Mutations in a helical minibinder against a Streptomyces XRE family regulator

The target was an XRE family transcriptional regulator from Streptomyces: MGRTPSAHGEADLAIELAQWLRSLRRQAGLTYQQMAHTTQAGFAPATLWRAARGTTVPRWPVVEAFATACGGDLGQARRMWVAATEQRRSLRSASPGIRGEPVLRPEFIHTPAQLLQAMRAMQLEAGGPSLRKLEDRATSHGVTLLPHSTVGAVLRGERMPAKRLLIHFVEACGVSRAPTGAWEDAWDRADAYRQWATGNSRSDHRGAPGARESHHQHVRAA

The starting design was a 63-residue minibinder: MFDKFMDYMEDNMEKMSPDVRRQAESLIDVFQRIADSGNIDEELFEQYFEAFKKDLRDDLARQ

Predicted starting complex, target first:
């Protein structure tokens, strides 16, 4: 359930871009058909509507047409689009020799969704061990460090792993060449993104996570 | 009309179950194809729009 509001799908930069595009349309007071007629780019109303769903990152010409039709700031649109595109490309280019599989490179992980995809890819790279096999690998002196039910919930996307759970998972899979500290840093970035996306920070999400607009619009120089 | 349907879908997307959402996206594709053909059947549009609204109400009531 990628659209379920349990902090995994909504922290995605593609979703943040989509929310921003929808806000532009609401501010402009335009329908999708009116937007399609306003722009000379030739995009159908359904194409513009789909660009604002957040399931994929639209191609730049679609985002540009959307923002232009609504009178939005194209600089901001570009910054958000680049961030969302880099997030998706980082997942894919983590597996340059494997089509569609991310390379196990924790430095490219910035969100809970990217962390989850990396964990799933890692399990596959390890030969698809069952959750009980991973639990057995991570059991020391009768104490498990990877309870299979907890790992299962994480891999289904129901919750973000605890940092220690992630580290034990990486060790149990045994295919990462990155140091443990790199995975800890990836976890910290994903958690920071999750906290930013849940909306209790003073940050207005204007693109890259953690970019606080401390300016607020009242403090910006004209 | 098609604009009204797209607005309704956008305003209610966060409430939709996965099945209802897939239905909604399929209807958008159908309506875009009809609009592109120039043969807009307003009765058919209204039928699909009302059916979708009923499905969403039923989905929400199951919570």
């Amino acid at each position: 359930m990628g659209r379920t509001p349990s902090a995994h799908g909504e922290a995605d930069l593609a979703i943040e871009l989509a929310q921003w595009l929808r806000s532009l349309r609401r501010q402009a007071g335009l329908t999708y058909q009116q937007m399609a007629h306003t722009t000379q780019a030739g995009f159908a109303p359904a194409t513009l509507w789909r660009a604002a769903r957040g399931t994929t990152v639209p191609r730049w010409p679609v985002v540009e047409a959307f923002a232009t039709a609504c009178g939005g700031d194209l600089g901001q649109a570009r910054r958000m689009w680049v961030a969302a595109t880099e997030q998706r490309r980082s997942l894919r280019s983590a597996s340059p020799g494997i089509r569609g599989e991310p390379v196990l490179r924790p430095e490219f992980i910035h969100t809970p969704a990217q962390l989850l995809q990396a964990m799933r890819a890692m399990q596959l790279e390890a030969g698809g061990p069952s959750l009980r096999k991973l639990e057995d690998r991570a059991t020391s002196h009768g104490v498990t460090l990877l309870p299979h039910s907890t790992v299962g919930a994480v891999l289904r996307g129901e919750r973000m792993p605890a940092k220690r759970l992630l580290i034990h998972f990486v060790e149990a899979c045994g295919v990462s060449r990155a140091p443990t500290g790199a995975w800890e840093d990836a976890w910290d970035r994903a958690d920071a993104y999750r906290q930013w996306a849940t909306g209790n920070s003073r940050s207005d999400h204007r693109g890259a996570p953690g970019a606080r607009e401390s300016h607020h619009q009242h403090v910006r120089a004209a | 009309m098609f604009d009204k349907f797209m607005d309704y879908m956008e305003d209610n997307m966060e409430k939709m179950s996965p099945d209802v959402r897939r239905q909604a996206e399929s209807l958008i594709d159908v309506f875009q194809r009809i609009a592109d053909s120039g043969n807009i059947d307003e009765e058919l549009f209204e039928q699909y729009f009302e059916a979708f609204k009923k499905d969403l109400r039923d989905d929400l009531a199951r919570q």

The site on the target combined a largely nonpolar patch (Tyr32, Ala44, Pro45, Ala46 and Trp49) with basic residues (Arg22, Arg25, Arg50 and Arg53) and the polar Thr31 and Gln33. The binder met it with helices 1 and 2. All structures and binding effects described here were computed, and none was measured. Each step was compared with the parent sequence, meaning the best design up to that point.

Step 1. I28V shortened binder Ile28, which rested on target Ala46 and Trp49 from helix 2. Following I28V, the binder was predicted to bind about as strongly as before. Valine reached the same residues, suggesting that the extra carbon of isoleucine added little. Binder Met13 lost contact with target Trp49, and the mutation was not kept.

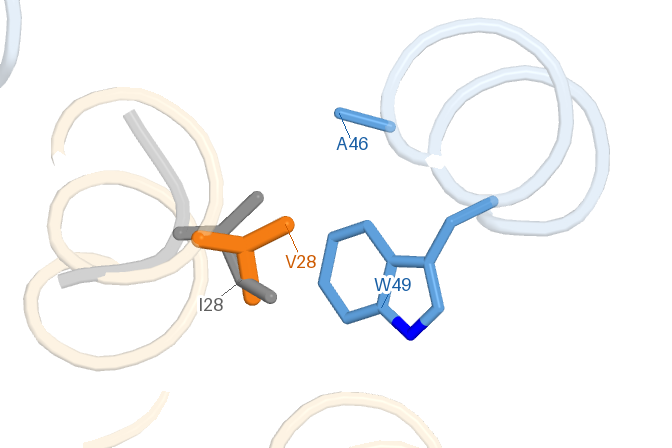
I28V, with the old side chain in gray, the new one in orange, and target Ala46 and Trp49 in blue. Here and below, any dashes link polar atoms that lie close in one sampled model; the discussion ignores those that don't recur across predictions.

Step 2. E10Y replaced binder Glu10 in helix 1, which formed salt bridges with target Arg25 and Arg53, hydrogen-bonded to Tyr32 and lay against Arg22. The E10Y variant showed far poorer predicted binding and was dropped. It could not be placed reliably on the target. A bulky, neutral ring probably could not stand in for a carboxylate among these arginines.

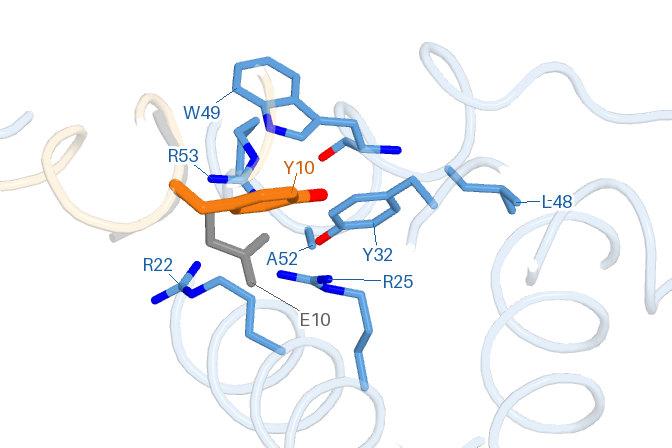
E10Y overlaid on the earlier pose, with target residues including Arg22, Arg25, Tyr32 and Arg53.

Step 3. I28W put a large aromatic where binder Ile28 met target Ala46 and Trp49. Due to I28W, the modelled interaction was severely undermined, so isoleucine stayed. No dependable pose emerged. Since valine had been tolerated, the likely problem was too little room for an indole ring.

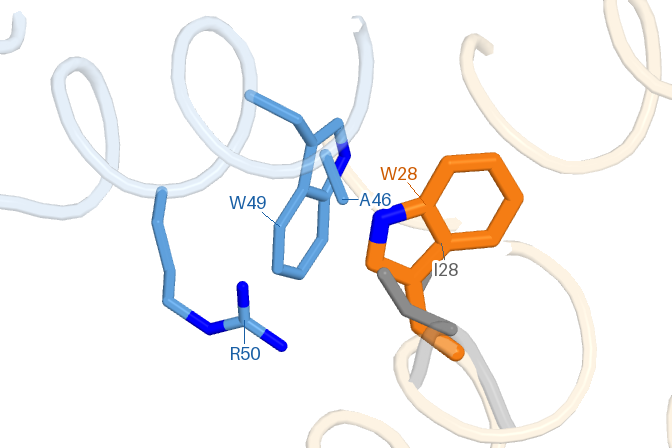
I28W overlaid on the earlier pose, with target Ala46, Trp49 and Arg50.

Step 4. R21E reversed the charge of binder Arg21, a helix 2 residue with no consistent target contact. Variant R21E behaved in the predictions as roughly equivalent to the parent sequence and was not kept. The pose shifted, but glutamate found no partner either, which may explain why the charge mattered so little.

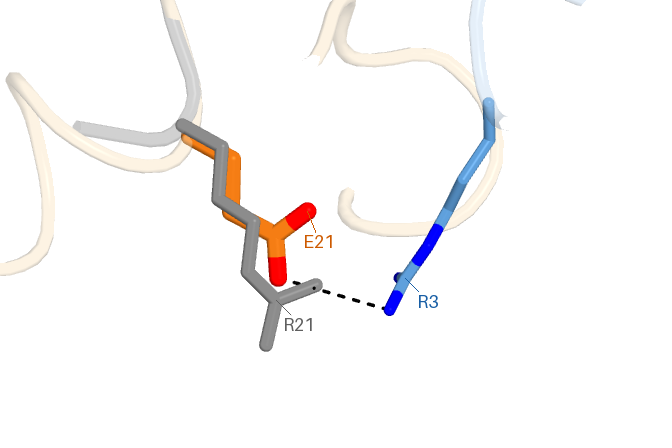
R21E, shown with target Arg3.

Step 5. M9A trimmed binder Met9 in helix 1, which lay against target Trp49. M9A was predicted to be favorable for binding and entered the parent sequence. Alanine still touched that tryptophan, in a shifted pose. A small, helix-friendly side chain may have let the binder settle against the ring without having to immobilize a flexible methionine.

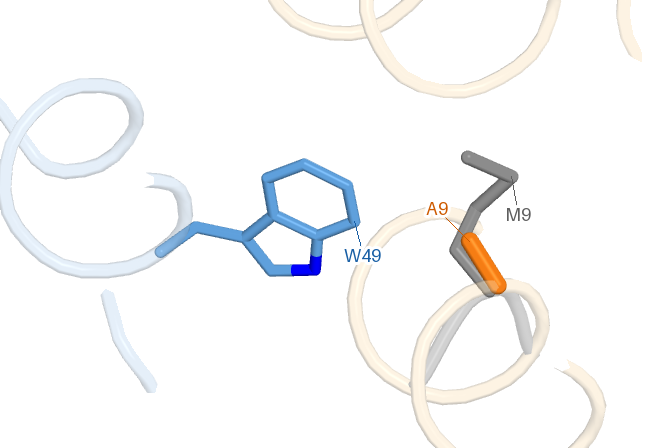
M9A, shown with target Trp49.

Step 6. M6L changed binder Met6 in helix 1, which nestled against target Tyr32, Pro45 and Trp49 and hydrogen-bonded to Trp49 through its own backbone. Following M6L, computed binding was about as strong as before, and methionine stayed. Leucine lost the target Pro45 contact as the pose moved but kept the rest, so either aliphatic shape apparently suited this spot.

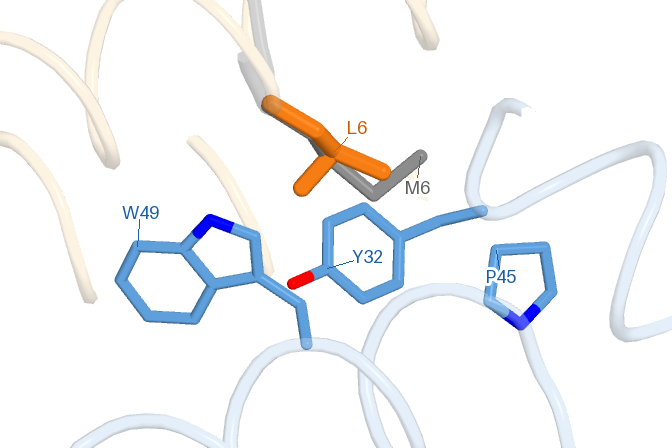
M6L, shown with target Tyr32, Pro45 and Trp49.

Step 7. F2I replaced binder Phe2, near the start of helix 1, which only grazed target Gln33 and Ala46. The F2I variant showed poorer predicted binding and was set aside. In the altered pose, isoleucine contacted target Gln33 and binder Met6 reached target Ala46. These contacts did not explain the decline.

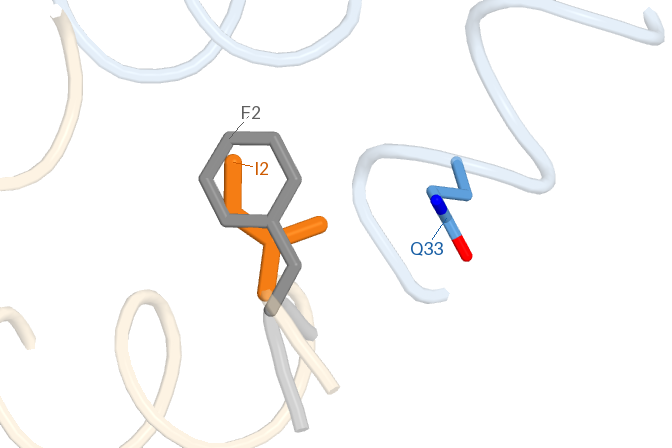
F2I, shown with target Gln33.

Step 8. R21P replaced binder Arg21, which in the current parent sequence hydrogen-bonded to the backbone of target Arg53. Due to R21P, the modelled interaction was undermined, and arginine stayed. The pose shifted and proline made no lasting contact. The lost bond may have mattered, but glutamate had been tolerated earlier without it, so proline's tendency to distort helices seemed the likelier cause.

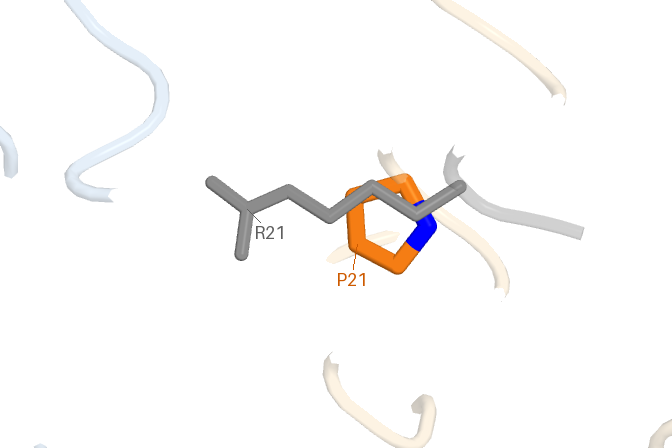
R21P, with no target residue near enough to be drawn.

Step 9. D29S removed the charge of binder Asp29 in helix 2, which formed a salt bridge with target Arg50. Variant D29S was predicted to behave much like the parent sequence and was not adopted. Serine hydrogen-bonded to the same arginine in an adjusted pose, perhaps making up for the lost ion pair.

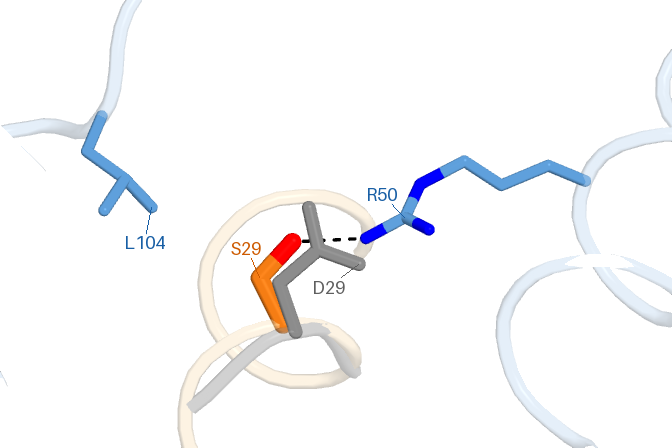
D29S, shown with target Arg50 and Leu104.

Step 10. E10W replaced binder Glu10, which now paired with target Arg26 as well as Arg25 and Arg53, while still contacting Arg22 and Tyr32. E10W was computed to be highly unfavorable for binding and was discarded. As with tyrosine, no trustworthy pose resulted. Both aromatics removed the charge and added bulk, and either effect could have disrupted this polar network.

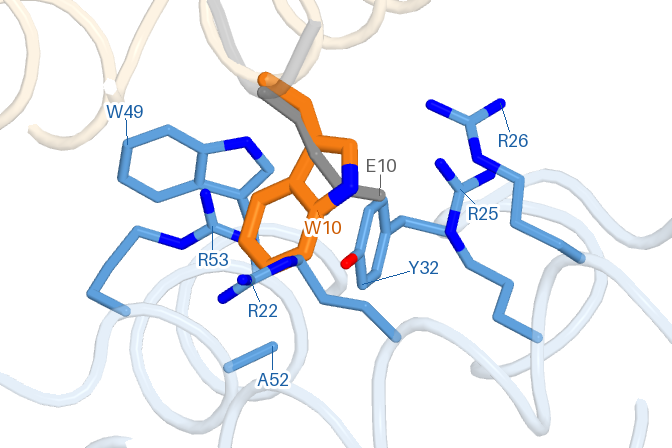
E10W overlaid on the earlier pose, with target residues including Arg22, Arg25, Arg26, Tyr32 and Arg53.

Step 11. A35V enlarged binder Ala35, a helix 2 residue without persistent target contacts. Following A35V, the binder was predicted to bind more strongly, and the parent sequence became M9A+A35V. Valine made no stable contact either, but the pose shifted and binder Asp3 gained a hydrogen bond to target Gln33. The benefit was presumably indirect, perhaps through how the helices sat.

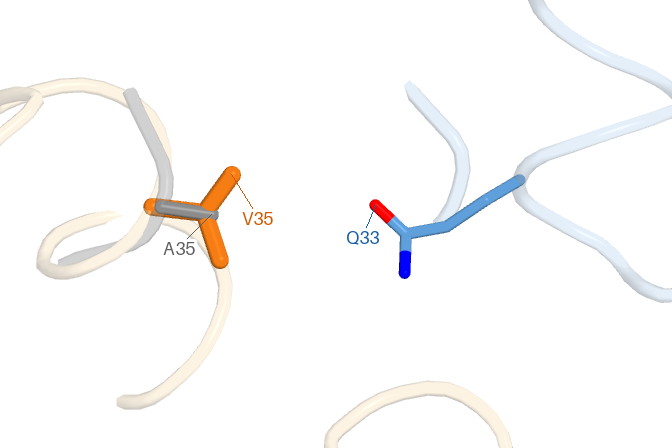
A35V, shown with target Gln33.

Step 12. Q23W changed binder Gln23 in helix 2, which touched target Glu107 and Phe108, outside the main site. The Q23W variant showed essentially unchanged predicted binding and was not kept. Tryptophan found no regular partner. As the pose moved, binder Leu27 left target His110 and binder Asp3 lost its bond to target Gln33, suggesting that none of these contacts was decisive.

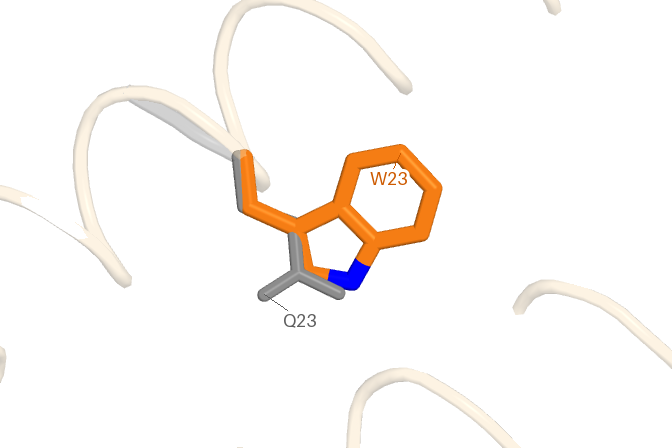
Q23W, with no target residue close enough to appear.

Step 13. M13W enlarged binder Met13 in helix 1, which leaned on target Trp49 and Arg53. Due to M13W, the modelled interaction was reinforced, and the parent sequence became M9A+M13W+A35V. Tryptophan kept both contacts and added a hydrogen bond to the backbone of target Arg53. Its broad ring and NH donor plausibly suited this meeting of aromatic and polar groups. The pose also shifted, pairing binder Glu14 with target Arg22, while binder Asp19, Gln23 and Asn39 lost outlying contacts with target Arg105, Phe108 and Asn200, respectively.

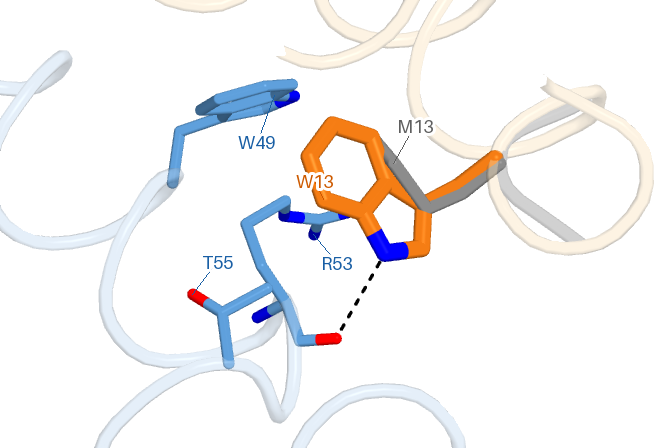
M13W, shown with target Trp49, Arg53 and Thr55.

Step 14. I28W was applied to the new parent sequence, where binder Ile28 still sat on target Ala46 and Trp49. Variant I28W behaved as a badly compromised binder in the predictions and was dropped. Again it could not be placed with confidence, consistent with a size limit that the intervening mutations had not relieved.

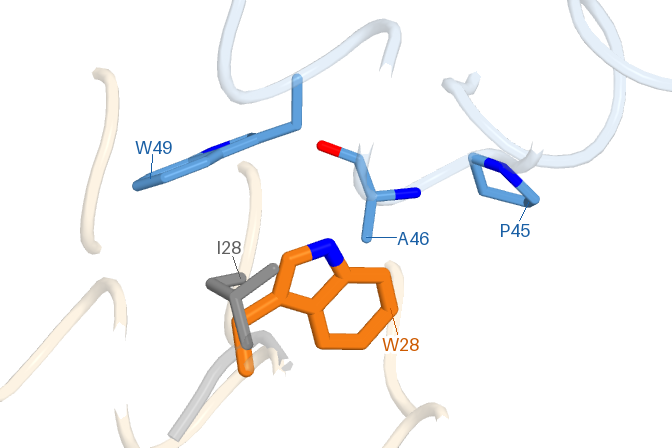
I28W overlaid on the earlier pose, with target Pro45, Ala46 and Trp49.

Step 15. D7E lengthened binder Asp7 in helix 1, which formed a salt bridge with target Arg25. D7E was predicted to be about neutral for binding, so aspartate stayed. Glutamate preserved the bridge through a change in pose, probably because the flexible arginine could meet either acid.

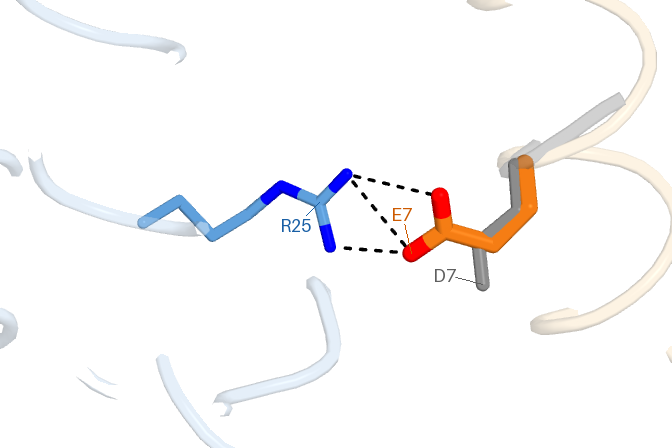
D7E, shown with target Arg25.

Step 16. I28V again shortened binder Ile28 at its contact with target Ala46 and Trp49. Following I28V, the binder was expected to hold the target about as strongly as before, and isoleucine was retained. Valine kept both contacts, and the shifted pose brought binder Gln32 against target Ala44. Either compact, branched side chain seemed to fit.

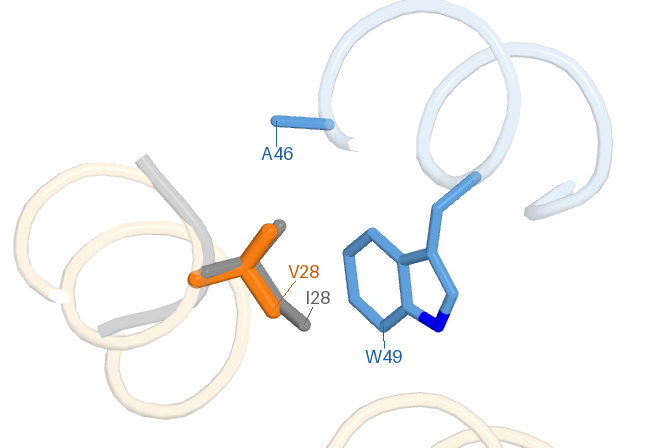
I28V, shown with target Ala46 and Trp49.

Step 17. F45D put an acid in place of binder Phe45 in helix 3, which had no sustained target contact. Variant F45D was computed to be roughly equivalent to the parent sequence and was not kept. The pose moved, but aspartate did not engage the target either, likely explaining the tie. Its effect on the binder's own stability remained an open question.

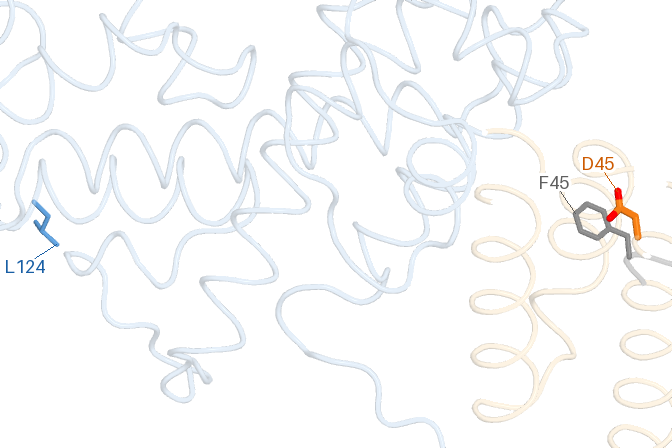
F45D, shown with target Leu124.

The best design overall was M9A+M13W+A35V, with a confidently modelled interface and far better predicted binding than the start: MFDKFMDYAEDNWEKMSPDVRRQAESLIDVFQRIVDSGNIDEELFEQYFEAFKKDLRDDLARQ

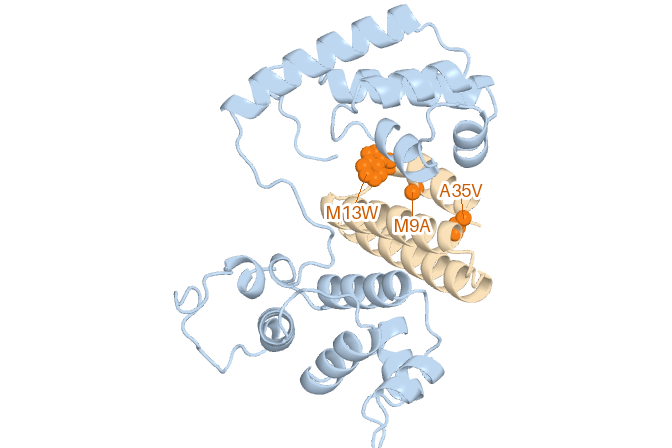
The final complex, with the target in pale blue, the binder in pale orange and the side chains changed by M9A+M13W+A35V as orange spheres.

Taken together, the predictions favored a binder that surrounded target Trp49 with nonpolar side chains of the appropriate size: methionine or leucine at binder position 6, alanine at 9, tryptophan at 13, and isoleucine or valine at 28. Around this center, acids faced the target's arginines. Binder Glu10 tolerated neither replacement tried, whereas position 7 accepted either acid and position 29 accepted a hydrogen-bonding serine. Binder Asp3, Glu14, Glu25 and Gln32 also contacted the target but were never varied. At the margins, the predictions preferred valine to alanine at binder position 35 and phenylalanine to isoleucine at 2. They disfavored proline at 21 and, above all, large aromatics at 10 or 28.